# Sequence changes in a minibinder against a Capnocytophaga DNA methyltransferase

The target sequence, from a Capnocytophaga site-specific DNA-methyltransferase (adenine-specific): MKNHTTSPLPFQGQKRKFVKHFKEALKHFPANATYIDLFGGSGLLSHTVKTTHPNARVIWNDYDDFAHRLALIPTTNEIIAQLRPIVANHPKGTRINEVKPTILEVLRQYPPEALDYITLSANLLFSGKYATSLEALAKDGFYAKVSQTPYNADGYLAGVERRQTDYRKLIAEFEYTPNTVFILDPPYLSTDISSYRGAQDWKLKDYLHIVKALNTMPRYIYFGSNKGQLLDLFDFLANEYNLPSPFNNTTRVTVSTSVNYSSSYEDLMIYKY

The starting design, a 74-residue minibinder: GPMTDDQEDVATLMRLLVAVIRDRSVSVPRRRLSLRVLKRLADEFEDDINDGGMAEVFALARPFLADDYRVPPR

Predicted complex (target, then binder):
């Protein structure tokens, strides 16, 4: 099975810095267990479980339908093959706004649902910018970043079972299944709790759901952030006020993440075997 | 009616946070963090303030939710 250390398509928030640590952690877990990737994203963690433990049952919960982007790879490759000659006379990474109308005309030949805007953004927009529509894409400056090779996900999730459901339903399905390992990579709280930035996808109640779920799991691998010191507060409440905590008797692995010149965060992998 | 599971979990945490904020033996930074988390929970559950069991915990938290409240030094 091919060994991917990054997603075969551009994906925000993938855990590539953790892949080596994740592989090392997996050595402590049964090779034939059922692994359930509750927040599967691009499938990188599920892929890594299956390549590390080929006889494991691996379930990838694809809530956001990354599978659709994988299915679009032939169309995406057709598009980028058409874009390559259009940008051929431009040095890599330089601005190409003079050919932007030509590029947009190529994209307009496709129905909107056939376009993987995230992958196209990685090929055309400034680093870190992602558009979700042709209109949004057209508003940004274009750069000569078109991939020189086609995207390929052959075998990437071979032997991995797909679900697309609420993570709580999936937990309930397997709560009495012996030899099960839950993998939880939920959205982080949008920022640390000391700097509110308006409405975000995940709130404190969602974090509390995760903590409660972890308390019921004898084996898990959990990814989180120590920004805002919420884990430290929960450790304190567990030790001094008897709040049940899933983080007792766990192994914690920290990876530093720089956000800008003046700040960095520590991403955490916490596991219990 | 009975509280939802979410309401019960939040109420439990809010009571503990108030206990920490009141506990002068706990460090100022920890009491301040507890206050920030208490305020965030109160904002997230603002629409529940009048539901039975939630009303009780909001009444308990109310003195600490004032905009001008500050955690006293040890």
């Amino acid at each position: 099975m091919k060994n991917h250390t990054t997603s075969p398509l551009p994906f925000q928030g993938q855990k590539r810095k953790f892949v080596k640590h994740f592989k090392e952690a997996l050595k402590h877990f049964p090779a034939n267990a059922t692994y359930i990737d509750l927040f599967g994203g691009s499938g990188l963690l599920s892929h890594t479980v299956k390549t590390t433990h080929p006889n494991a049952r691996v379930i990838w919960n694809d809530y956001d339908d990354f599978a659709h982007r994988l299915a679009l790879i032939p169309t995406t490759n057709e598009i980028i093959a058409q874009l390559r000659p259009i940008v051929a006379n431009h040095p890599k990474g330089t601005r190409i706004n003079e050919v932007k109308p030509t590029i947009l005309e190529v994209l307009r030949q496709y129905p909107p649902e056939a376009l993987d805007y995230i992958t196209l953004s990685a090929n055309l927009l400034f680093s870190g910018k992602y558009a979700t529509s042709l209109e949004a894409l057209a508003k940004d400056g274009f750069y000569a970043k078109v991939s020189q090779t086609p995207y390929n996900a052959d075998g990437y999730l071979a032997g991995v079972e797909r679900r697309q459901t609420d993570y709580r339903k999936l937990i309930a399905e397997f709560e009495y299944t012996p030899n099960t390992v839950f993998i939880l990579d939920p959205p982080y709280l949008s920022t640390d709790i000391s700097s509110y930035r308006g409405a975000q996808d995940w709130k404190l109640k969602d974090y509390l759901h995760i903590v409660k779920a972890l308390n019921t799991m004898p084996r898990y691998i959990y990814f989180g952030s120590n920004k805002g010191q919420l884990l430290d507060l929960f450790d304190f409440l567990a030790n001094e006020y008897n709040l049940p905590s899933p983080f007792n008797n766990t192994t914690r692995v920290t990876v530093s993440t720089s956000v800008n010149y003046s700040s960095s965060y520590e991403d955490l992998m916490i596991y219990k075997y | 009616g009975p509280m939802t599971d979410d309401q019960e979990d939040v109420a439990t945490l809010m009571r503990l946070l108030v206990a920490v904020i009141r506990d002068r033996s706990v460090s100022v930074p920890r009491r301040r963090l507890s206050l920030r988390v208490l305020k965030r929970l109160a904002d997230e559950f603002e629409d529940d303030i009048n539901d039975g069991g939630m009303a009780e915990v909001f009444a308990l938290a109310r003195p600490f939710l004032a905009d001008d409240y500050r955690v006293p030094p040890r």

The site is mostly helical. It offers a hydrophobic surface that includes Leu204, Leu208, Leu233, Phe234, Phe236, Leu237, Tyr241 and Leu243, along with polar side chains such as Arg168, Lys203, Lys205, His209 and Lys212. The binder meets it with two helices and their connecting loop. Every mutation is in the binder, and every residue numbered above 74 belongs to the target. All structures and outcomes here are computed predictions, untested by experiment.

Round 1. Leu13Val and Arg40His enter the starting design together. Leu13, in helix 1, rests on the target's Leu208, and Arg40, in helix 2, on Leu204. With this pair, predicted binding gets better. Val13 touches Phe234 as well as Leu208, and His40 touches Trp202 as well as Leu204. Shorter side chains may let the helices settle more snugly, though this round cannot separate their effects. Both pass into the working design, the best variant so far.

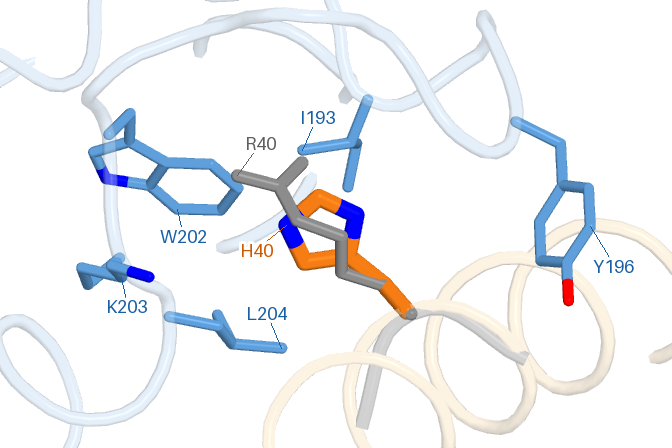
Arg40His near Trp202 and Leu204, with the old side chain gray, the new one orange and target residues blue. In every panel, a dashed line is a polar contact in that particular model; only those that persist from model to model count as bonds in the text.

Round 2. Ser34Met and Leu41Asn both alter helix 2, where Ser34 grazes the target's Leu233 and Leu41 lies against Leu204. This variant likely ranks far below the working design and is dropped. No reliable bound structure emerges. A polar amide is a plausible misfit against leucine, but the larger methionine could also be responsible.

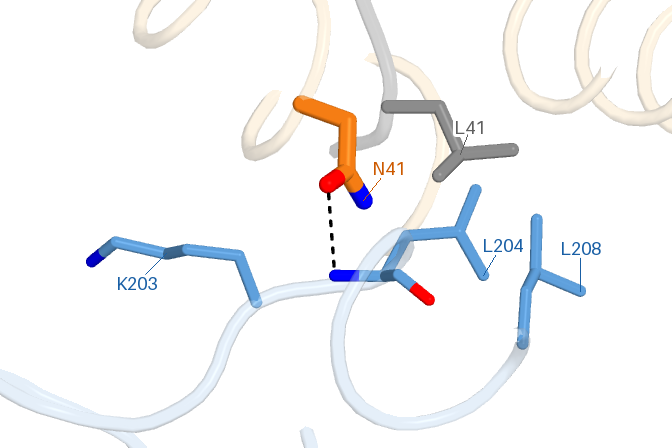
Leu41Asn beside the target's Lys203, Leu204 and Leu208.

Round 3. Arg30Ala and Lys39His replace helix 2 residues that lean on the target's Phe236 and Tyr196, respectively. Together they sharply decrease predicted affinity, and neither is kept. The binder cannot be placed with confidence. Arginine and lysine have long carbon stems that can cover aromatic rings, so losing either contact might matter.

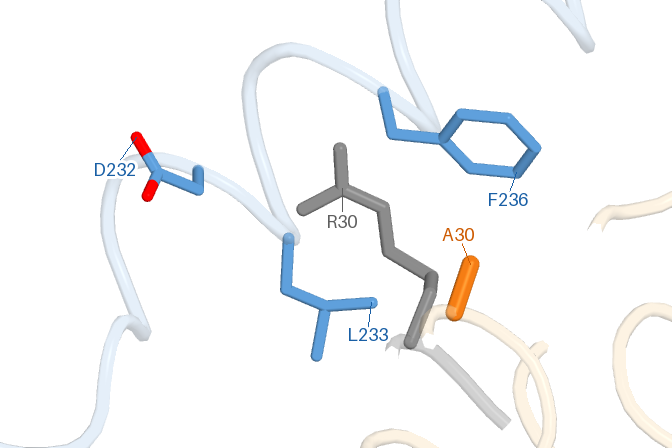
Arg30Ala with the target's Asp232, Leu233 and Phe236.

Round 4. Val10Ala trims a helix 1 residue that only brushes the target's Leu208. Following this mutation, the target is expected to be bound better, and Ala10 joins the working design. Alanine makes the same faint contact, while the binder's Asp6 loses its hydrogen bond and packing with His209. The contacts do not explain the gain.

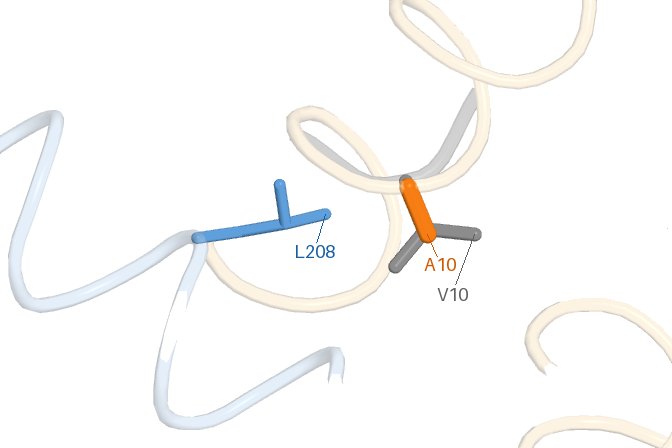
Val10Ala next to the target's Leu208.

Round 5. Asp6Trp is paired with Glu44Asp. Asp6, in helix 1, lightly touches the target's Arg168, Lys205 and His209. Glu44, in helix 2, lies against Lys203 and Leu204 and hydrogen-bonds to the backbone of Leu204 and Lys205. The takeaway is that computed binding deteriorates greatly, so both are discarded. Trp6 packs against all three neighbors and hydrogen-bonds to His209. Asp44 keeps the backbone bonds but shifts its packing from Leu204 to Lys205, and the binder's His40 loses both Leu204 and a hydrogen bond to the Ile193 backbone. The shorter acid may pull helix 2 out of position, or the tryptophan may displace the binder.

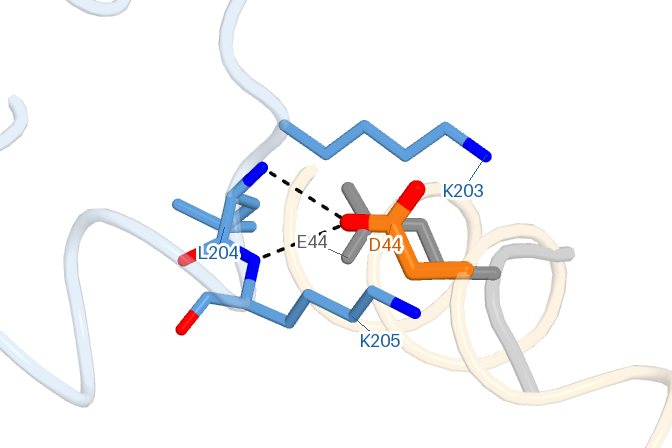
Glu44Asp alongside the target's Lys203, Leu204 and Lys205.

Round 6. Ala19Trp enlarges a helix 1 residue that sits against the target's Tyr241. Here, modelled binding gets worse, and Ala19 stays. Tryptophan still meets Tyr241 but finds no new partner, suggesting that a methyl group already fills the useful space.

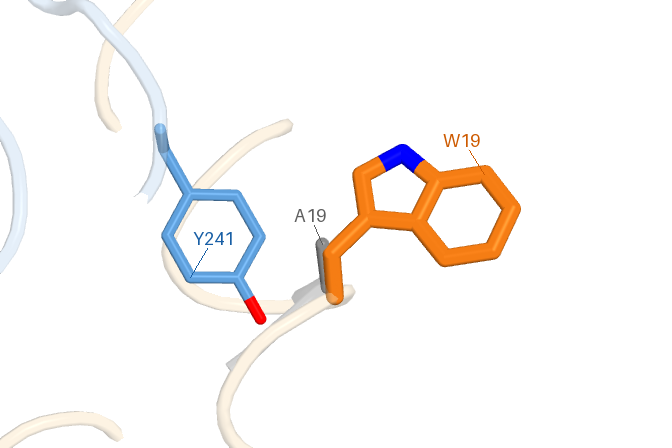
Ala19Trp beside the target's Tyr241.

Round 7. Asp9Pro replaces a helix 1 residue that packs against the target's Lys212 and forms a salt bridge with it. With this mutation, the binder likely ranks above the working design, and Pro9 is carried forward. Proline only skims Leu208 and Lys212, while the binder's Glu8 takes over the salt bridge. Proline is often tolerated near the start of a helix, and here it may favor a local shape that presents Glu8 to the lysine.

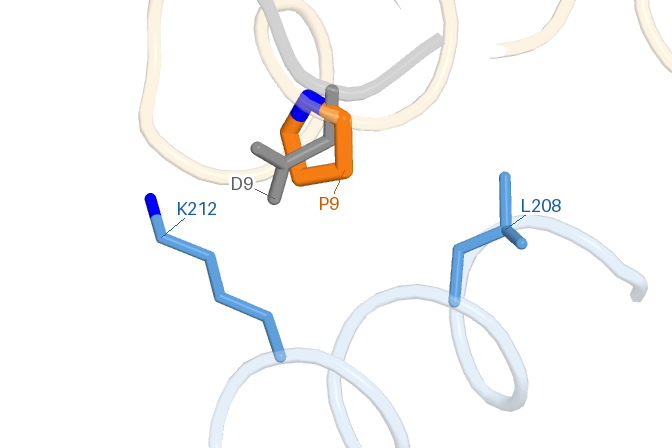
Asp9Pro with the target's Leu208 and Lys212.

Round 8. His40Arg restores the starting residue in helix 2, where histidine contacts the target's Leu204. The change leaves predicted affinity about the same, so His40 remains. Arginine also lies on Leu204, and the binder's Pro9 gains packing with Lys212. This near tie points to Leu13Val as the likelier source of the gain in round 1, although the surrounding sequence has since changed.

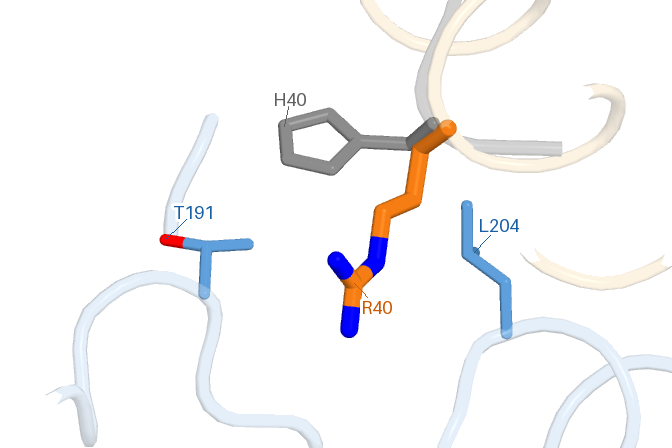
His40Arg near the target's Thr191 and Leu204.

Round 9. Thr12Ser removes a methyl group from a helix 1 residue in marginal contact with the target's Leu243. The target is expected to be bound about as well as before, and Thr12 stays. Serine has no lasting target contact. Elsewhere, Pro9 settles against Lys212 and His40 leaves Leu204. Position 12 seems to contribute little.

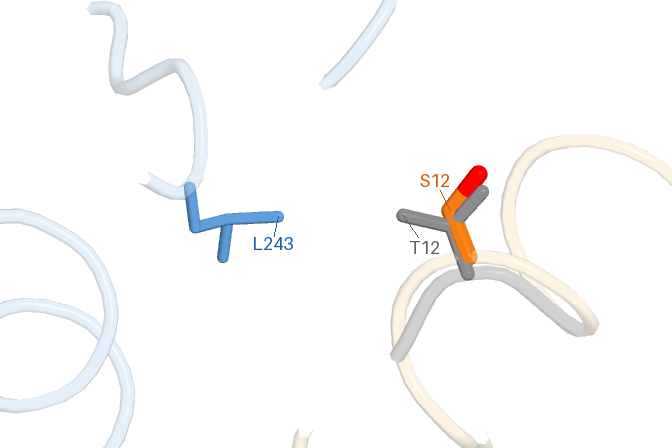
Thr12Ser next to the target's Leu243.

Round 10. Ala10Trp puts a large ring into helix 1, where alanine just reaches the target's Leu208. Predicted binding deteriorates severely, and Ala10 is retained. Trp10 contacts Leu204, Lys205, Leu208 and His209, and the binder's Asp6 and Pro9 gain packing, but His40 loses Leu204. Since alanine outranks both valine and tryptophan, bulk here probably disturbs how the binder sits. More contacts need not mean a better fit.

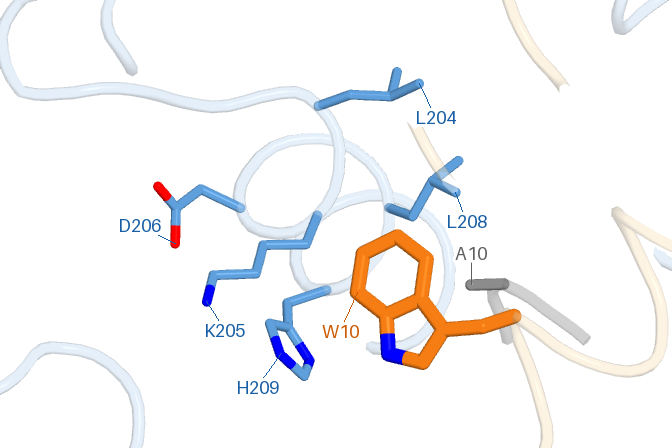
Ala10Trp among the target's Leu204, Lys205, Leu208 and His209.

Round 11. Met14Arg and Leu16Arg add positive charges to helix 1. Met14 has no persistent target partner, whereas Leu16 nestles against Tyr241 and Leu243. For this pair, computed binding gets far worse, and the working design stands. There is no dependable model of the complex. Charge at position 16 may suit the hydrophobic patch poorly, and replacing Met14 might unsettle the binder's own fold.

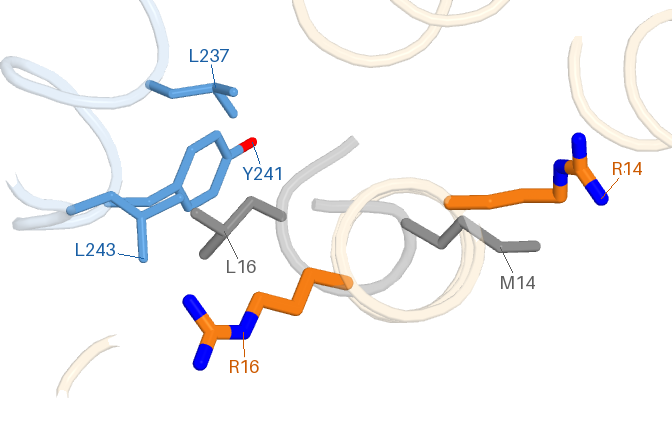
Leu16Arg and Met14Arg, shown with the target's Leu237, Tyr241 and Leu243.

Round 12. His40Asn places a small amide in helix 2, where histidine rests on the target's Leu204. The variant likely ranks alongside the working design, which keeps His40. Asparagine reaches Leu204 too. With histidine, arginine and asparagine faring alike, this position appears permissive.

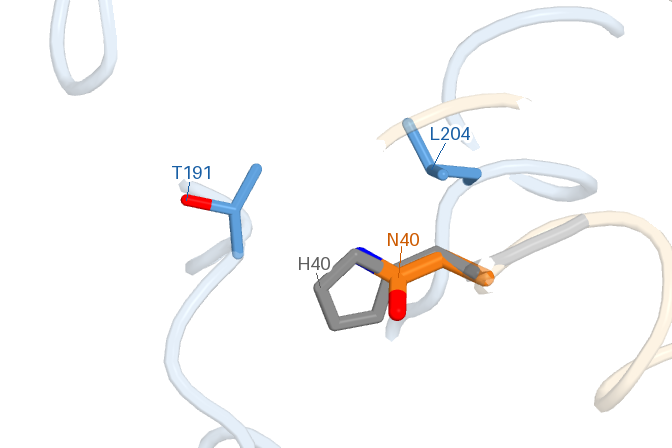
His40Asn near the target's Thr191 and Leu204.

Round 13. Leu16Arg now comes alone, replacing the helix 1 leucine that contacts the target's Tyr241 and Leu243. It decreases predicted affinity and is set aside. Arginine keeps both contacts and hydrogen-bonds to the backbone of Tyr241 and Asn242. The binder's Gln7, Glu8 and Pro9 gain contacts, but the Asp6–Arg168 and Glu8–Lys212 salt bridges disappear, as does His40's packing on Leu204. Accommodating arginine seems to shift the binder at a net cost. The milder loss than in round 11 suggests that Met14Arg added to the damage there.

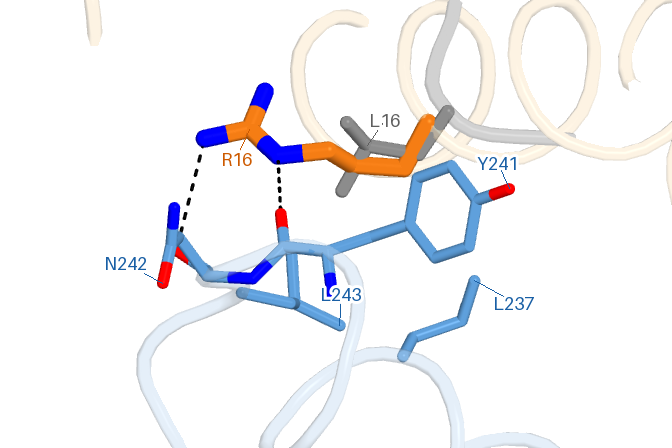
Leu16Arg with the target's Tyr241, Asn242 and Leu243.

Round 14. Leu17Ile changes the branching of a helix 1 residue that grazes the target's Leu233 and Leu237. After this mutation, the target is predicted to be bound about equally well, so Leu17 stays. Isoleucine packs against Leu237, and Pro9 against Leu208 and Lys212, while the binder's Leu16 loses Tyr241. These changes may offset one another.

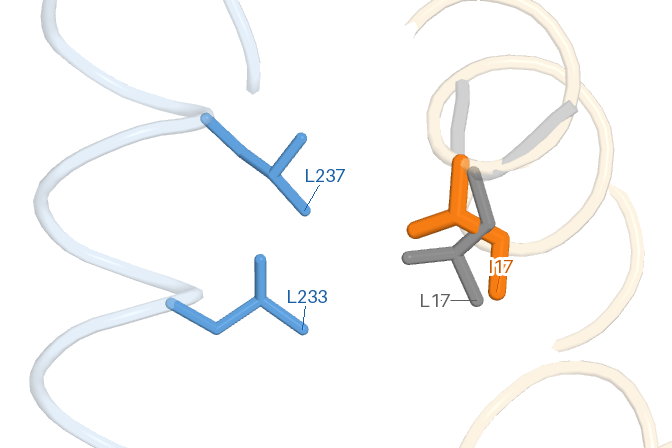
Leu17Ile beside the target's Leu233 and Leu237.

Round 15. Arg30Tyr introduces a ring in helix 2, where arginine lies against the target's Phe236. Modelled binding holds roughly steady, and Arg30 is kept. Tyrosine covers both Leu233 and Phe236. The binder's Leu17 gains Leu233 and Val26 gains Tyr241, while Leu16 loses Tyr241. Either a long stem or a ring apparently serves here.

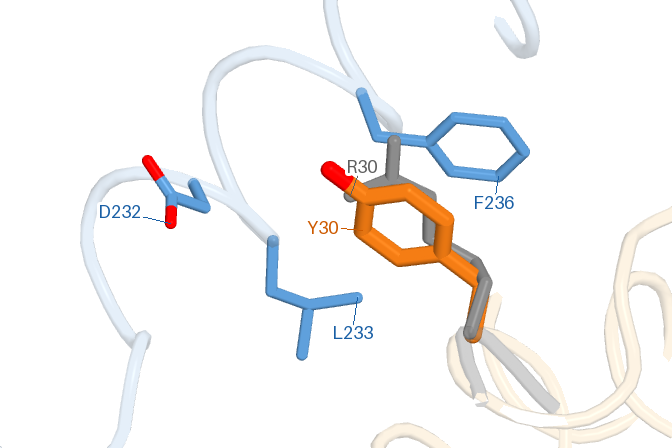
Arg30Tyr with the target's Asp232, Leu233 and Phe236.

The best design overall carries Asp9Pro, Val10Ala, Leu13Val and Arg40His. It is predicted to bind far better than the start, with a confidently modelled interface.

Its sequence: GPMTDDQEPAATVMRLLVAVIRDRSVSVPRRRLSLRVLKHLADEFEDDINDGGMAEVFALARPFLADDYRVPPR

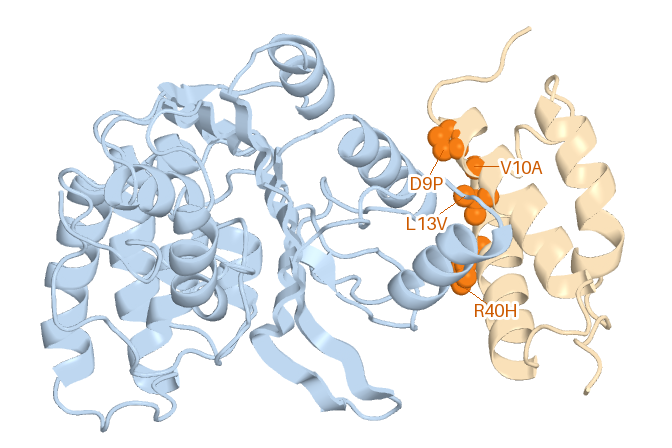
The final complex, with the target pale blue, the binder pale orange and side chains that differ from the start as orange spheres.

Against this target, the predictions favor a closely fitting hydrophobic face. On helix 1, Val13 meets the target's Leu208, Phe234 and Leu243, while Leu16, Ala19 and Val20 gather around Tyr241. The loop's Val26 and a long or aromatic residue at position 30 cover Phe236. On helix 2, Leu33 and Val37 cover Leu233, Leu41 meets Leu204 and Leu208, and Phe45 rests on Lys205. Binder acids supply the polar contacts: Asp6 with Arg168, Glu8 with Lys212, Asp23 with Tyr241, and Glu44 with the backbone of Leu204 and Lys205. Several of these roles rest on the modelled structure alone.

The predictions also favor proline over aspartate at binder position 9 and alanine at 10, and they tolerate the alternatives tried at 12, 17 and 40. They disfavor tryptophan at 10 or 19 and arginine at 16. Alanine at 30, asparagine at 41 and aspartate at 44 deserve caution, though each appears only alongside another mutation. Overall, they favor compact, nonpolar side chains along the core of helix 1's contact face over added bulk or charge.